# Side-chain swaps in a nanobody designed against ribonuclease VapC

Target, ribonuclease VapC from Verrucomicrobiota: MVIDTHVLYWWLDGIPQLSKTARDSIEQASEQGVCLIISAVSLWELAHKEKNGKFSSRQPVADWPKFLRDIPWIKIIDTDADLWLAAAALDWPHRDPADRIIAATALRHGVPVLTKDRVFHESGCPVRAVW

Starting nanobody: QVQLVESGGGSVQAGGSLRLSCAASGKTFGIYILGWFRQAPGKEREGVAALHTLKRKTYYADSVKGRFTVSLDNAKNTVYLQMNSLKPEDTALYYCAASDNPWAKTFRPSDYDYWGQGTQVTVSA

A model of the two together, with the target as the first chain:
């Protein structure tokens, strides 16, 4: 399962925005060792908001990759050229590059996106979304 | 709110074993560190053992390393402390604690938000 940027933030900062399904999915990944996928683009989004004063957390975003890599059931997926091209090619009217990278990442791995964002749940989205 | 209830304390002779249990109830999602602390009369509360649930790593004070084992039963929401080769200096009130901060220092009491009432362990010579 790929988690989006808000789910990553709500999860690690202990924000009570997660649905029951989202909490259960994260717990299942932890308990069963099923890989939970984070796109590197989500780290970029949070770092950008942090720099602009629109986001703060208990730990600077710069510390997050080292912490996340120490979790055995987490995988951070870098955005290579093939993934950028796959995101650009999605038959999806939604233009946000970060959301398109997240969707392309999920399609490459054959998994849904865990997200509250309505655009992922609408019929035009090429990837399955869960919330 | 998470509630923590310790059990399994008691009296034992030196060299004996005890197993402490800490049952967690309430909103347990988002609890990332589970720790055991102890406090002997007239002493500061000290960390004994801890488990980071995300990293799947265990941590031990040097004084108990090799003798104590912390473990978690997710199905029962219960953390255990297996204490072997007990010594009189292990005599203390033992507390279970939990933290919702995944970056918390494992043996810093101020980083733990939820505490049990404690269970007494007494080790006689």
């Amino acid at each position: 399962m790929v988690i989006d940027t808000h789910v990553l933030y709500w999860w690690l900062d202990g924000i009570p925005q997660l649905s029951k399904t989202a909490r259960d999915s994260i717990e299942q990944a932890s308990e069963q060792g099923v890989c939970l996928i984070i796109s590197a683009v989500s780290l970029w989004e949070l770092a950008h908001k942090e720099k602009n004063g629109k986001f703060s957390s208990r730990q600077p975003v710069a510390d997050w990759p080292k912490f996340l890599r120490d979790i055995p059931w987490i995988k951070i997926i870098d955005t290579d050229a093939d993934l950028w091209l796959a995101a650009a090619a999605l038959d999806w009217p939604h233009r946000d590059p970060a959301d398109r990278i997240i969707a392309a990442t999920a399609l490459r791995h054959g998994v849904p996106v865990l997200t509250k964002d309505r655009v992922f749940h609408e019929s035009g989205c090429p990837v399955r979304a869960v919330w | 709110q998470v509630q923590l209830v310790e059990s399994g304390g008691g009296s034992v002779q030196a060299g004996g074993s005890l197993r402490l249990s800490c049952a967690a109830s309430g909103k347990t999602f988002g609890i990332y560190i589970l720790g055991w602390f102890r406090q002997a009369p007239g002493k500061e509360r000290e960390g004994v053992a801890a488990l980071h649930t995300l990293k799947r790593k265990t941590y031990y004070a040097d004084s108990v390393k090799g003798r104590f084992t912390v473990s978690l039963d997710n199905a029962k929401n219960t953390v255990y402390l297996q204490m072997n080769s007990l010594k009189p200096e292990d005599t203390a009130l033992y507390y279970c604690a939990a933290s919702d901060n995944p970056w918390a220092k494992t043996f810093r009491p101020s980083d733990y938000d939820y505490w049990g009432q404690g269970t007494q362990v007494t080790v006689s010579a």

Residues are numbered sequentially along each chain, with no antibody numbering scheme. Every structure and binding effect here is computed, and none has been tested at the bench.

All three nanobody loops meet the site. CDR1 lies against the target's Trp11 and the helix carrying Arg23, Ile26 and Glu27. CDR2 covers the target's stretch from Phe67 to Trp73, where binder Lys55 and Lys57 form salt bridges with target Asp70. CDR3 reaches the target's Leu12, Arg58, Gln59, Trp64 and Phe67.

Each mutant is built on the baseline, the best nanobody so far, and compared with it.

## L54F

Binder Leu54, in CDR2, rests against target Trp11, Ile71 and Trp73, and its backbone hydrogen-bonds to Trp73. Swapping it for phenylalanine is predicted to weaken binding. Phe54 keeps those contacts, but packing is lost between binder Arg56 and target Pro72, and between binder Trp103 and target Leu12. The larger ring may nudge the rest of the interface out of place.

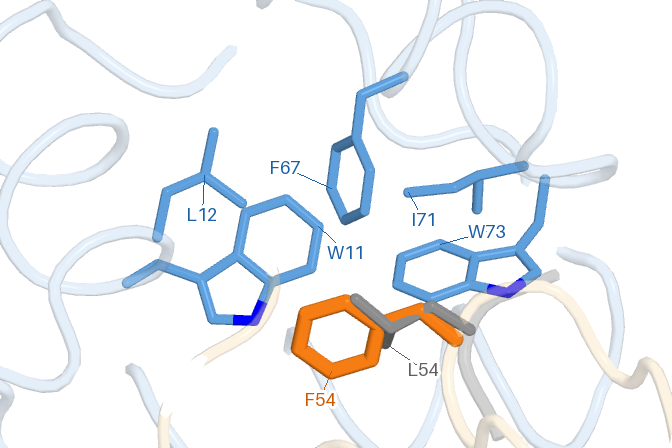
L54F, with the old side chain in gray, the new one in orange and target residues, including Trp11, Ile71 and Trp73, in blue. The close-ups each come from a single predicted structure, whose polar contacts are dashed; the text follows the consensus of the predictions, so the two can differ.

## P102Q

Glutamine replaces CDR3's Pro102, which lies against target Phe67. Predicted binding is much weaker. The mutant has no reliable placement on the target, so its contacts cannot be read. Proline restricts the backbone and may hold this loop in shape.

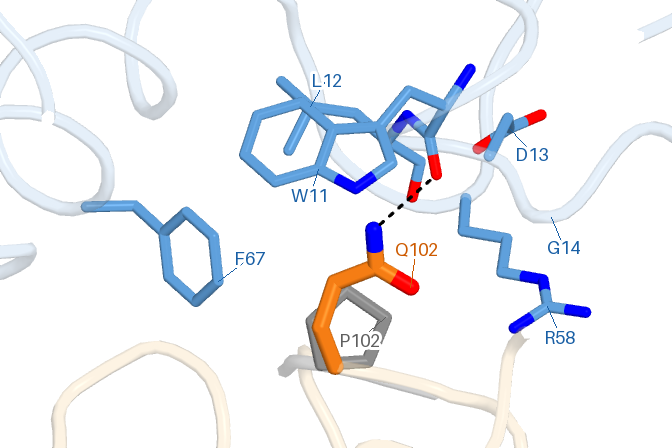
P102Q beside the target's Leu12, Arg58 and Phe67.

## R56L

In CDR2, Arg56 hydrogen-bonds to the backbone of target Ser30 and leans on target Pro72 and Trp73. With leucine here, predicted binding is essentially unchanged, and the baseline stays. Leu56 retains only the Pro72 contact, suggesting that arginine's other interactions bring little net benefit.

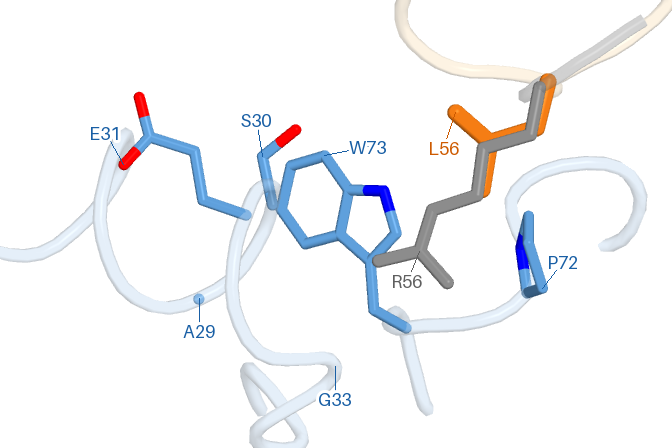
R56L near the target's Ser30, Pro72 and Trp73.

## H52W and R56Y

Two CDR2 residues change together: His52, which touches target Phe67, and Arg56, which spans target Ser30, Pro72 and Trp73. The pair is predicted to weaken binding greatly. No dependable bound arrangement emerges. Crowding by the aromatic rings is plausible, but neither swap can be blamed individually.

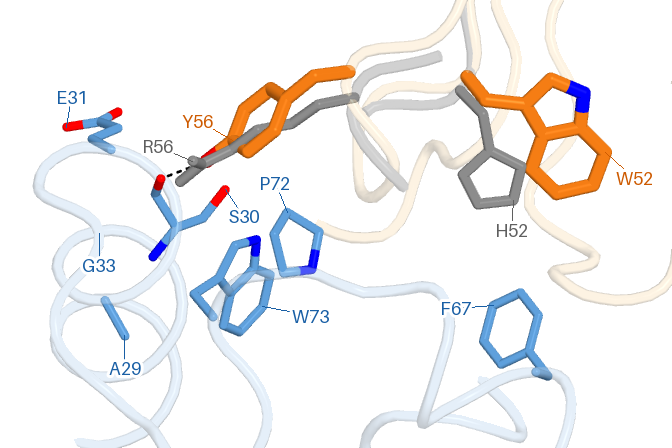
H52W and R56Y with the target's Ser30, Phe67, Pro72 and Trp73.

## D100Y

Asp100 in CDR3 holds target Arg58 through a salt bridge and a hydrogen bond from its own backbone. Tyrosine leaves predicted binding about level and is not carried forward. Tyr100 only grazes Arg58, and binder Phe29 loses contact with target Trp11. These losses do not explain the neutral result.

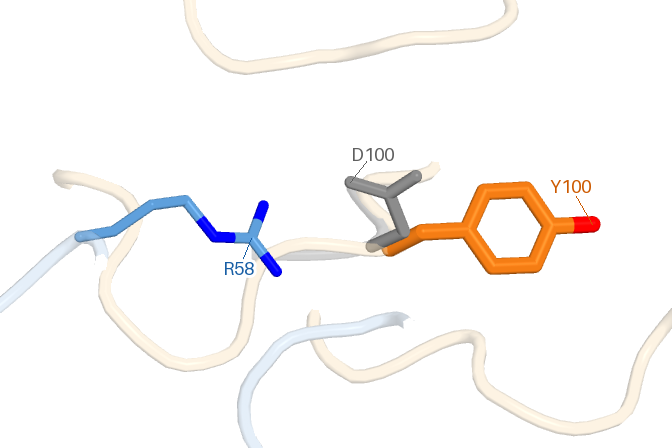
D100Y next to the target's Arg58.

## N101V

The neighboring CDR3 residue, Asn101, sits against target Arg58 and becomes valine. Predicted binding is far weaker, and the nanobody's position is too uncertain to assign contacts. Asparagine tolerates backbone shapes that the beta-branched valine disfavors, so the loop's conformation may be at stake.

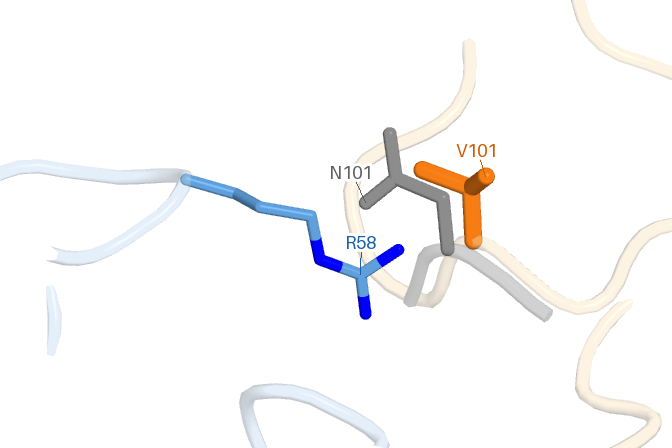
N101V alongside the target's Arg58.

## W103V

Trp103 of CDR3 nestles among target Leu12, Gln59, Trp64 and Phe67. The swap to valine is predicted to weaken binding sharply. The model gives no trustworthy complex, probably because so small a side chain cannot span the surface that the indole ring covers.

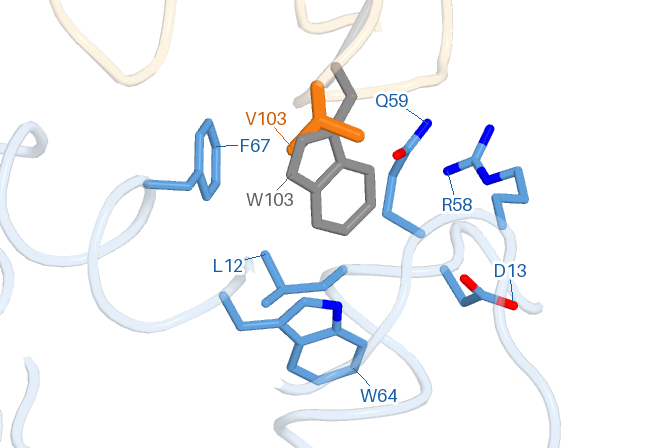
W103V among the target's Leu12, Gln59, Trp64 and Phe67.

## F29D

Aspartate replaces CDR1's Phe29, whose ring contacts target Trp11, Leu18, Arg23, Ile26 and Glu27. Predicted binding is weaker. Of that patch, Asp29 touches only Arg23. A short, charged side chain likely leaves the nonpolar surface uncovered, and it may also be repelled by target Glu27.

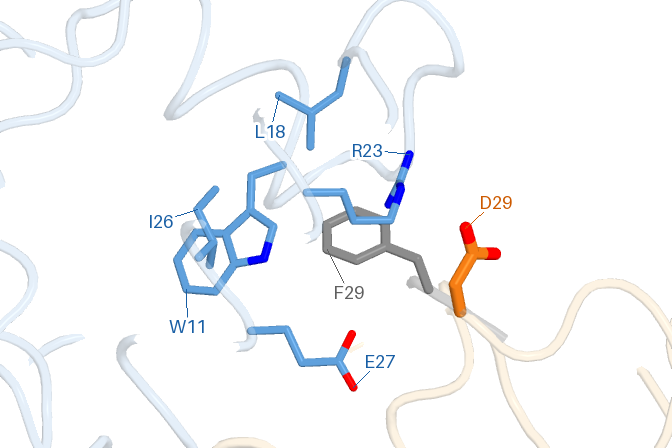
F29D facing the target's Trp11, Leu18, Arg23, Ile26 and Glu27.

## P102R

This mutant puts arginine in place of binder Pro102, the CDR3 residue resting on target Phe67. Binding is predicted to weaken severely. As with glutamine, no credible pose results. Lost backbone rigidity, poor room for a long polar side chain, or both could account for this.

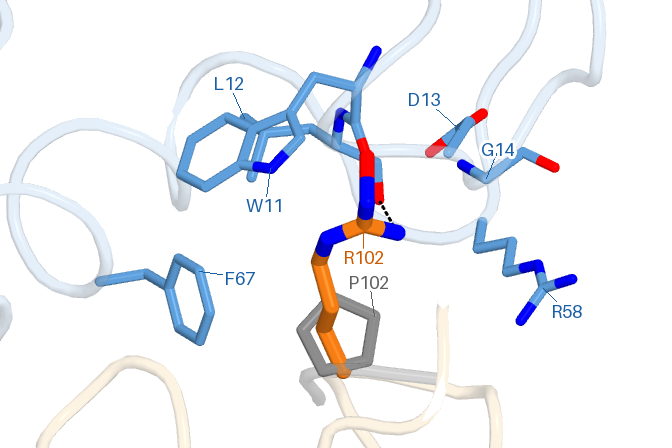
P102R near the target's Leu12, Asp13, Arg58 and Phe67.

## W103I

Isoleucine takes the place of binder Trp103, which contacts target Leu12, Gln59, Trp64 and Phe67. Predicted binding is much weaker, with no well-defined complex to inspect. Taken with the valine mutant, this suggests that hydrophobicity alone is insufficient and that tryptophan's size or flat ring matters.

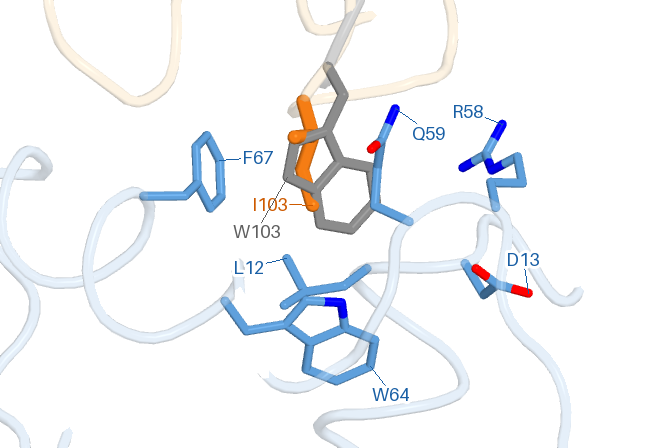
W103I with the target's Leu12, Gln59, Trp64 and Phe67.

## R56H

Binder Arg56, bonded to the backbone of target Ser30 and lying over target Pro72 and Trp73, becomes histidine. The swap is predicted to strengthen binding, and this mutant replaces the starting design as the baseline.

His56 gives up the packing but keeps the backbone hydrogen bond and adds one to Ser30's side chain. Binder Leu54 also gains contact with target Phe67. Since leucine at position 56 makes little difference, the benefit probably comes from histidine's compact polar fit more than from removing arginine.

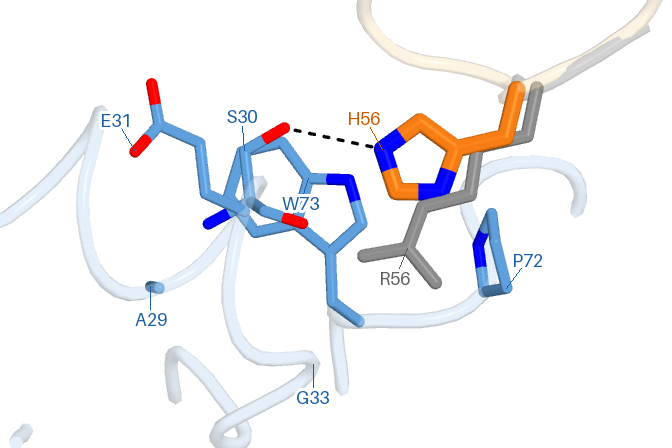
R56H beside the target's Ser30, Pro72 and Trp73.

## Y32F

In the baseline, CDR1's Tyr32 hydrogen-bonds to the backbone of target Trp11. Phenylalanine removes its hydroxyl. Predicted binding is stronger, so Y32F joins R56H in the baseline. Phe32 trades the hydrogen bond for packing against Trp11. Burying a hydroxyl costs it its water partners, and a plain ring may suit this hydrophobic spot better.

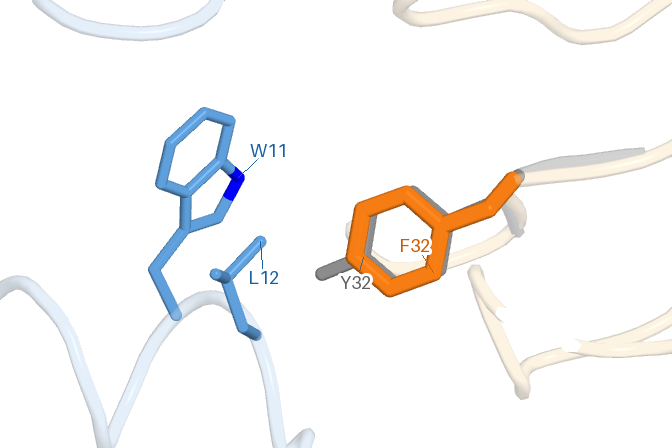
Y32F next to the target's Trp11 and Leu12.

## F29W and P102S

Binder Phe29 covers target Trp11, Leu18, Arg23, Ile26 and Glu27, while binder Pro102 meets target Phe67. Changing them to tryptophan and serine is predicted to weaken binding, and neither swap is kept.

Trp29 no longer reaches target Ile26 or Glu27. Ser102 still touches Phe67 and hydrogen-bonds to the backbone of target Leu12, and binder Trp103 picks up target Arg58. Meanwhile, binder Leu54 loses its packing with target Trp73, as does the nanobody's framework Asn74 with target Glu31. A poorly fitting ring or a looser CDR3 could be responsible, but the effects cannot be separated.

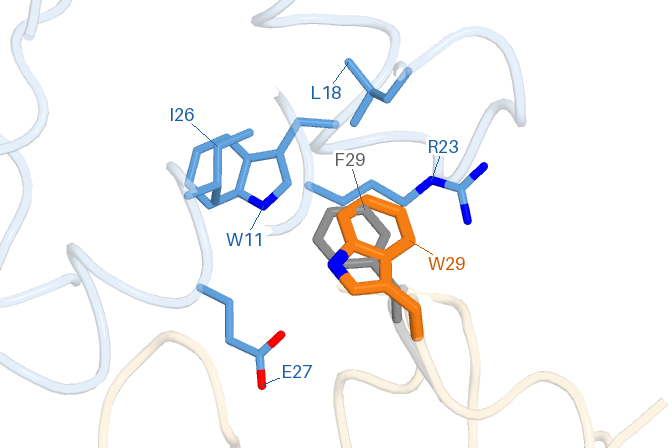
F29W among the target's Trp11, Leu18, Arg23, Ile26 and Glu27.

## L54I and K105R

Binder Leu54 now contacts target Trp11, Phe67, Ile71 and Trp73, whereas CDR3's Lys105 has no lasting contact with the target. With isoleucine and arginine in their places, predicted binding is stronger, and both swaps enter the baseline.

Ile54 keeps the same partners and the backbone hydrogen bond to Trp73, and Arg105 finds no steady partner on the target. Binder Phe32 and Pro102 both gain contact with target Leu12. The loops may seat more snugly, although neither swap is tested alone.

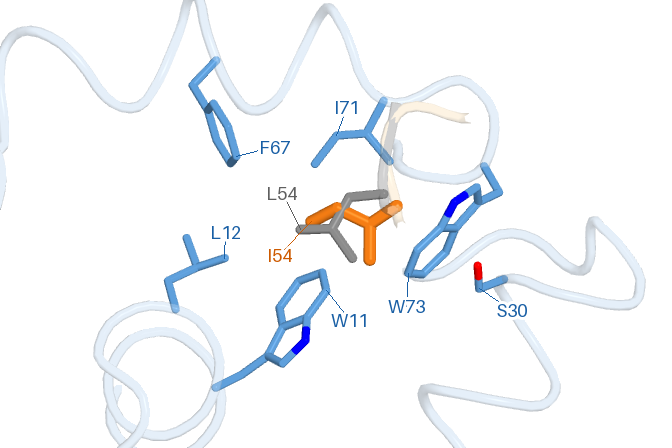
L54I surrounded by the target's Trp11, Leu12, Phe67, Ile71 and Trp73.

## A104G

Ala104 in CDR3 makes no persistent target contact and is trimmed to glycine. Predicted binding scarcely moves, so the baseline keeps alanine. Gly104 likewise lacks a steady contact, suggesting that the methyl group matters little to the interface.

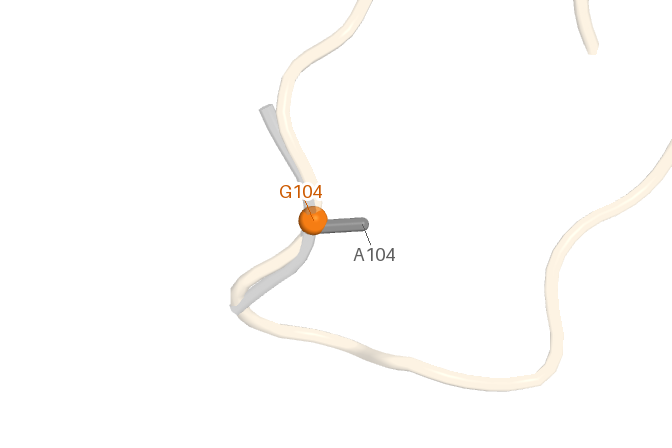
A104G, with no target residue near enough to be drawn.

## What VapC wants from a binder

The best design carries Y32F, L54I, R56H and K105R. Its predicted binding is much stronger than the starting nanobody's, and its interface is modeled with confidence.

Final nanobody: QVQLVESGGGSVQAGGSLRLSCAASGKTFGIFILGWFRQAPGKEREGVAALHTIKHKTYYADSVKGRFTVSLDNAKNTVYLQMNSLKPEDTALYYCAASDNPWARTFRPSDYDYWGQGTQVTVSA

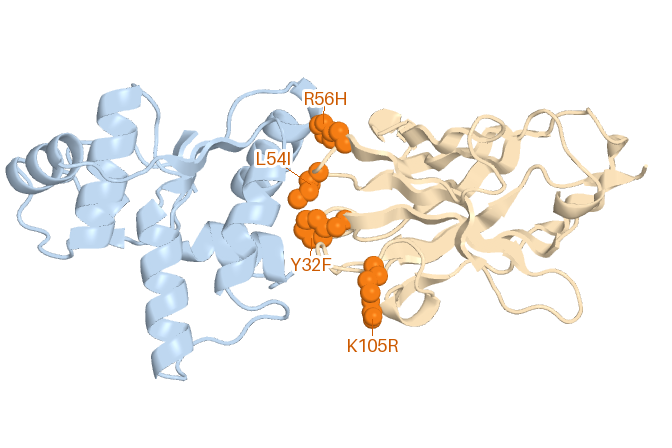
The final complex, with the target in pale blue, the nanobody in pale orange and side chains that differ from the start as orange spheres.

The predictions favor closely fitted nonpolar side chains over the target's Trp11, Leu12, Phe67 and their neighbors. On the binder, that means phenylalanine at 29 and 32, an aliphatic residue at 54 and tryptophan at 103. Isoleucine at 54 is supported only in combination with Arg105. The predictions also favor keeping binder Asn101 and Pro102, which may shape CDR3 to present Trp103.

Around this core, binder His56 is preferred, likely for its hydrogen bonds to target Ser30. Binder Lys55 and Lys57 pair with target Asp70, though no swap tests their importance. The salt bridge from binder Asp100 to target Arg58 appears replaceable, at least by tyrosine.

The predictions argue against aspartate at binder position 29, phenylalanine at 54, valine at 101, long polar side chains at 102 and smaller aliphatic ones at 103. They also disfavor H52W with R56Y, and F29W with P102S, as pairs.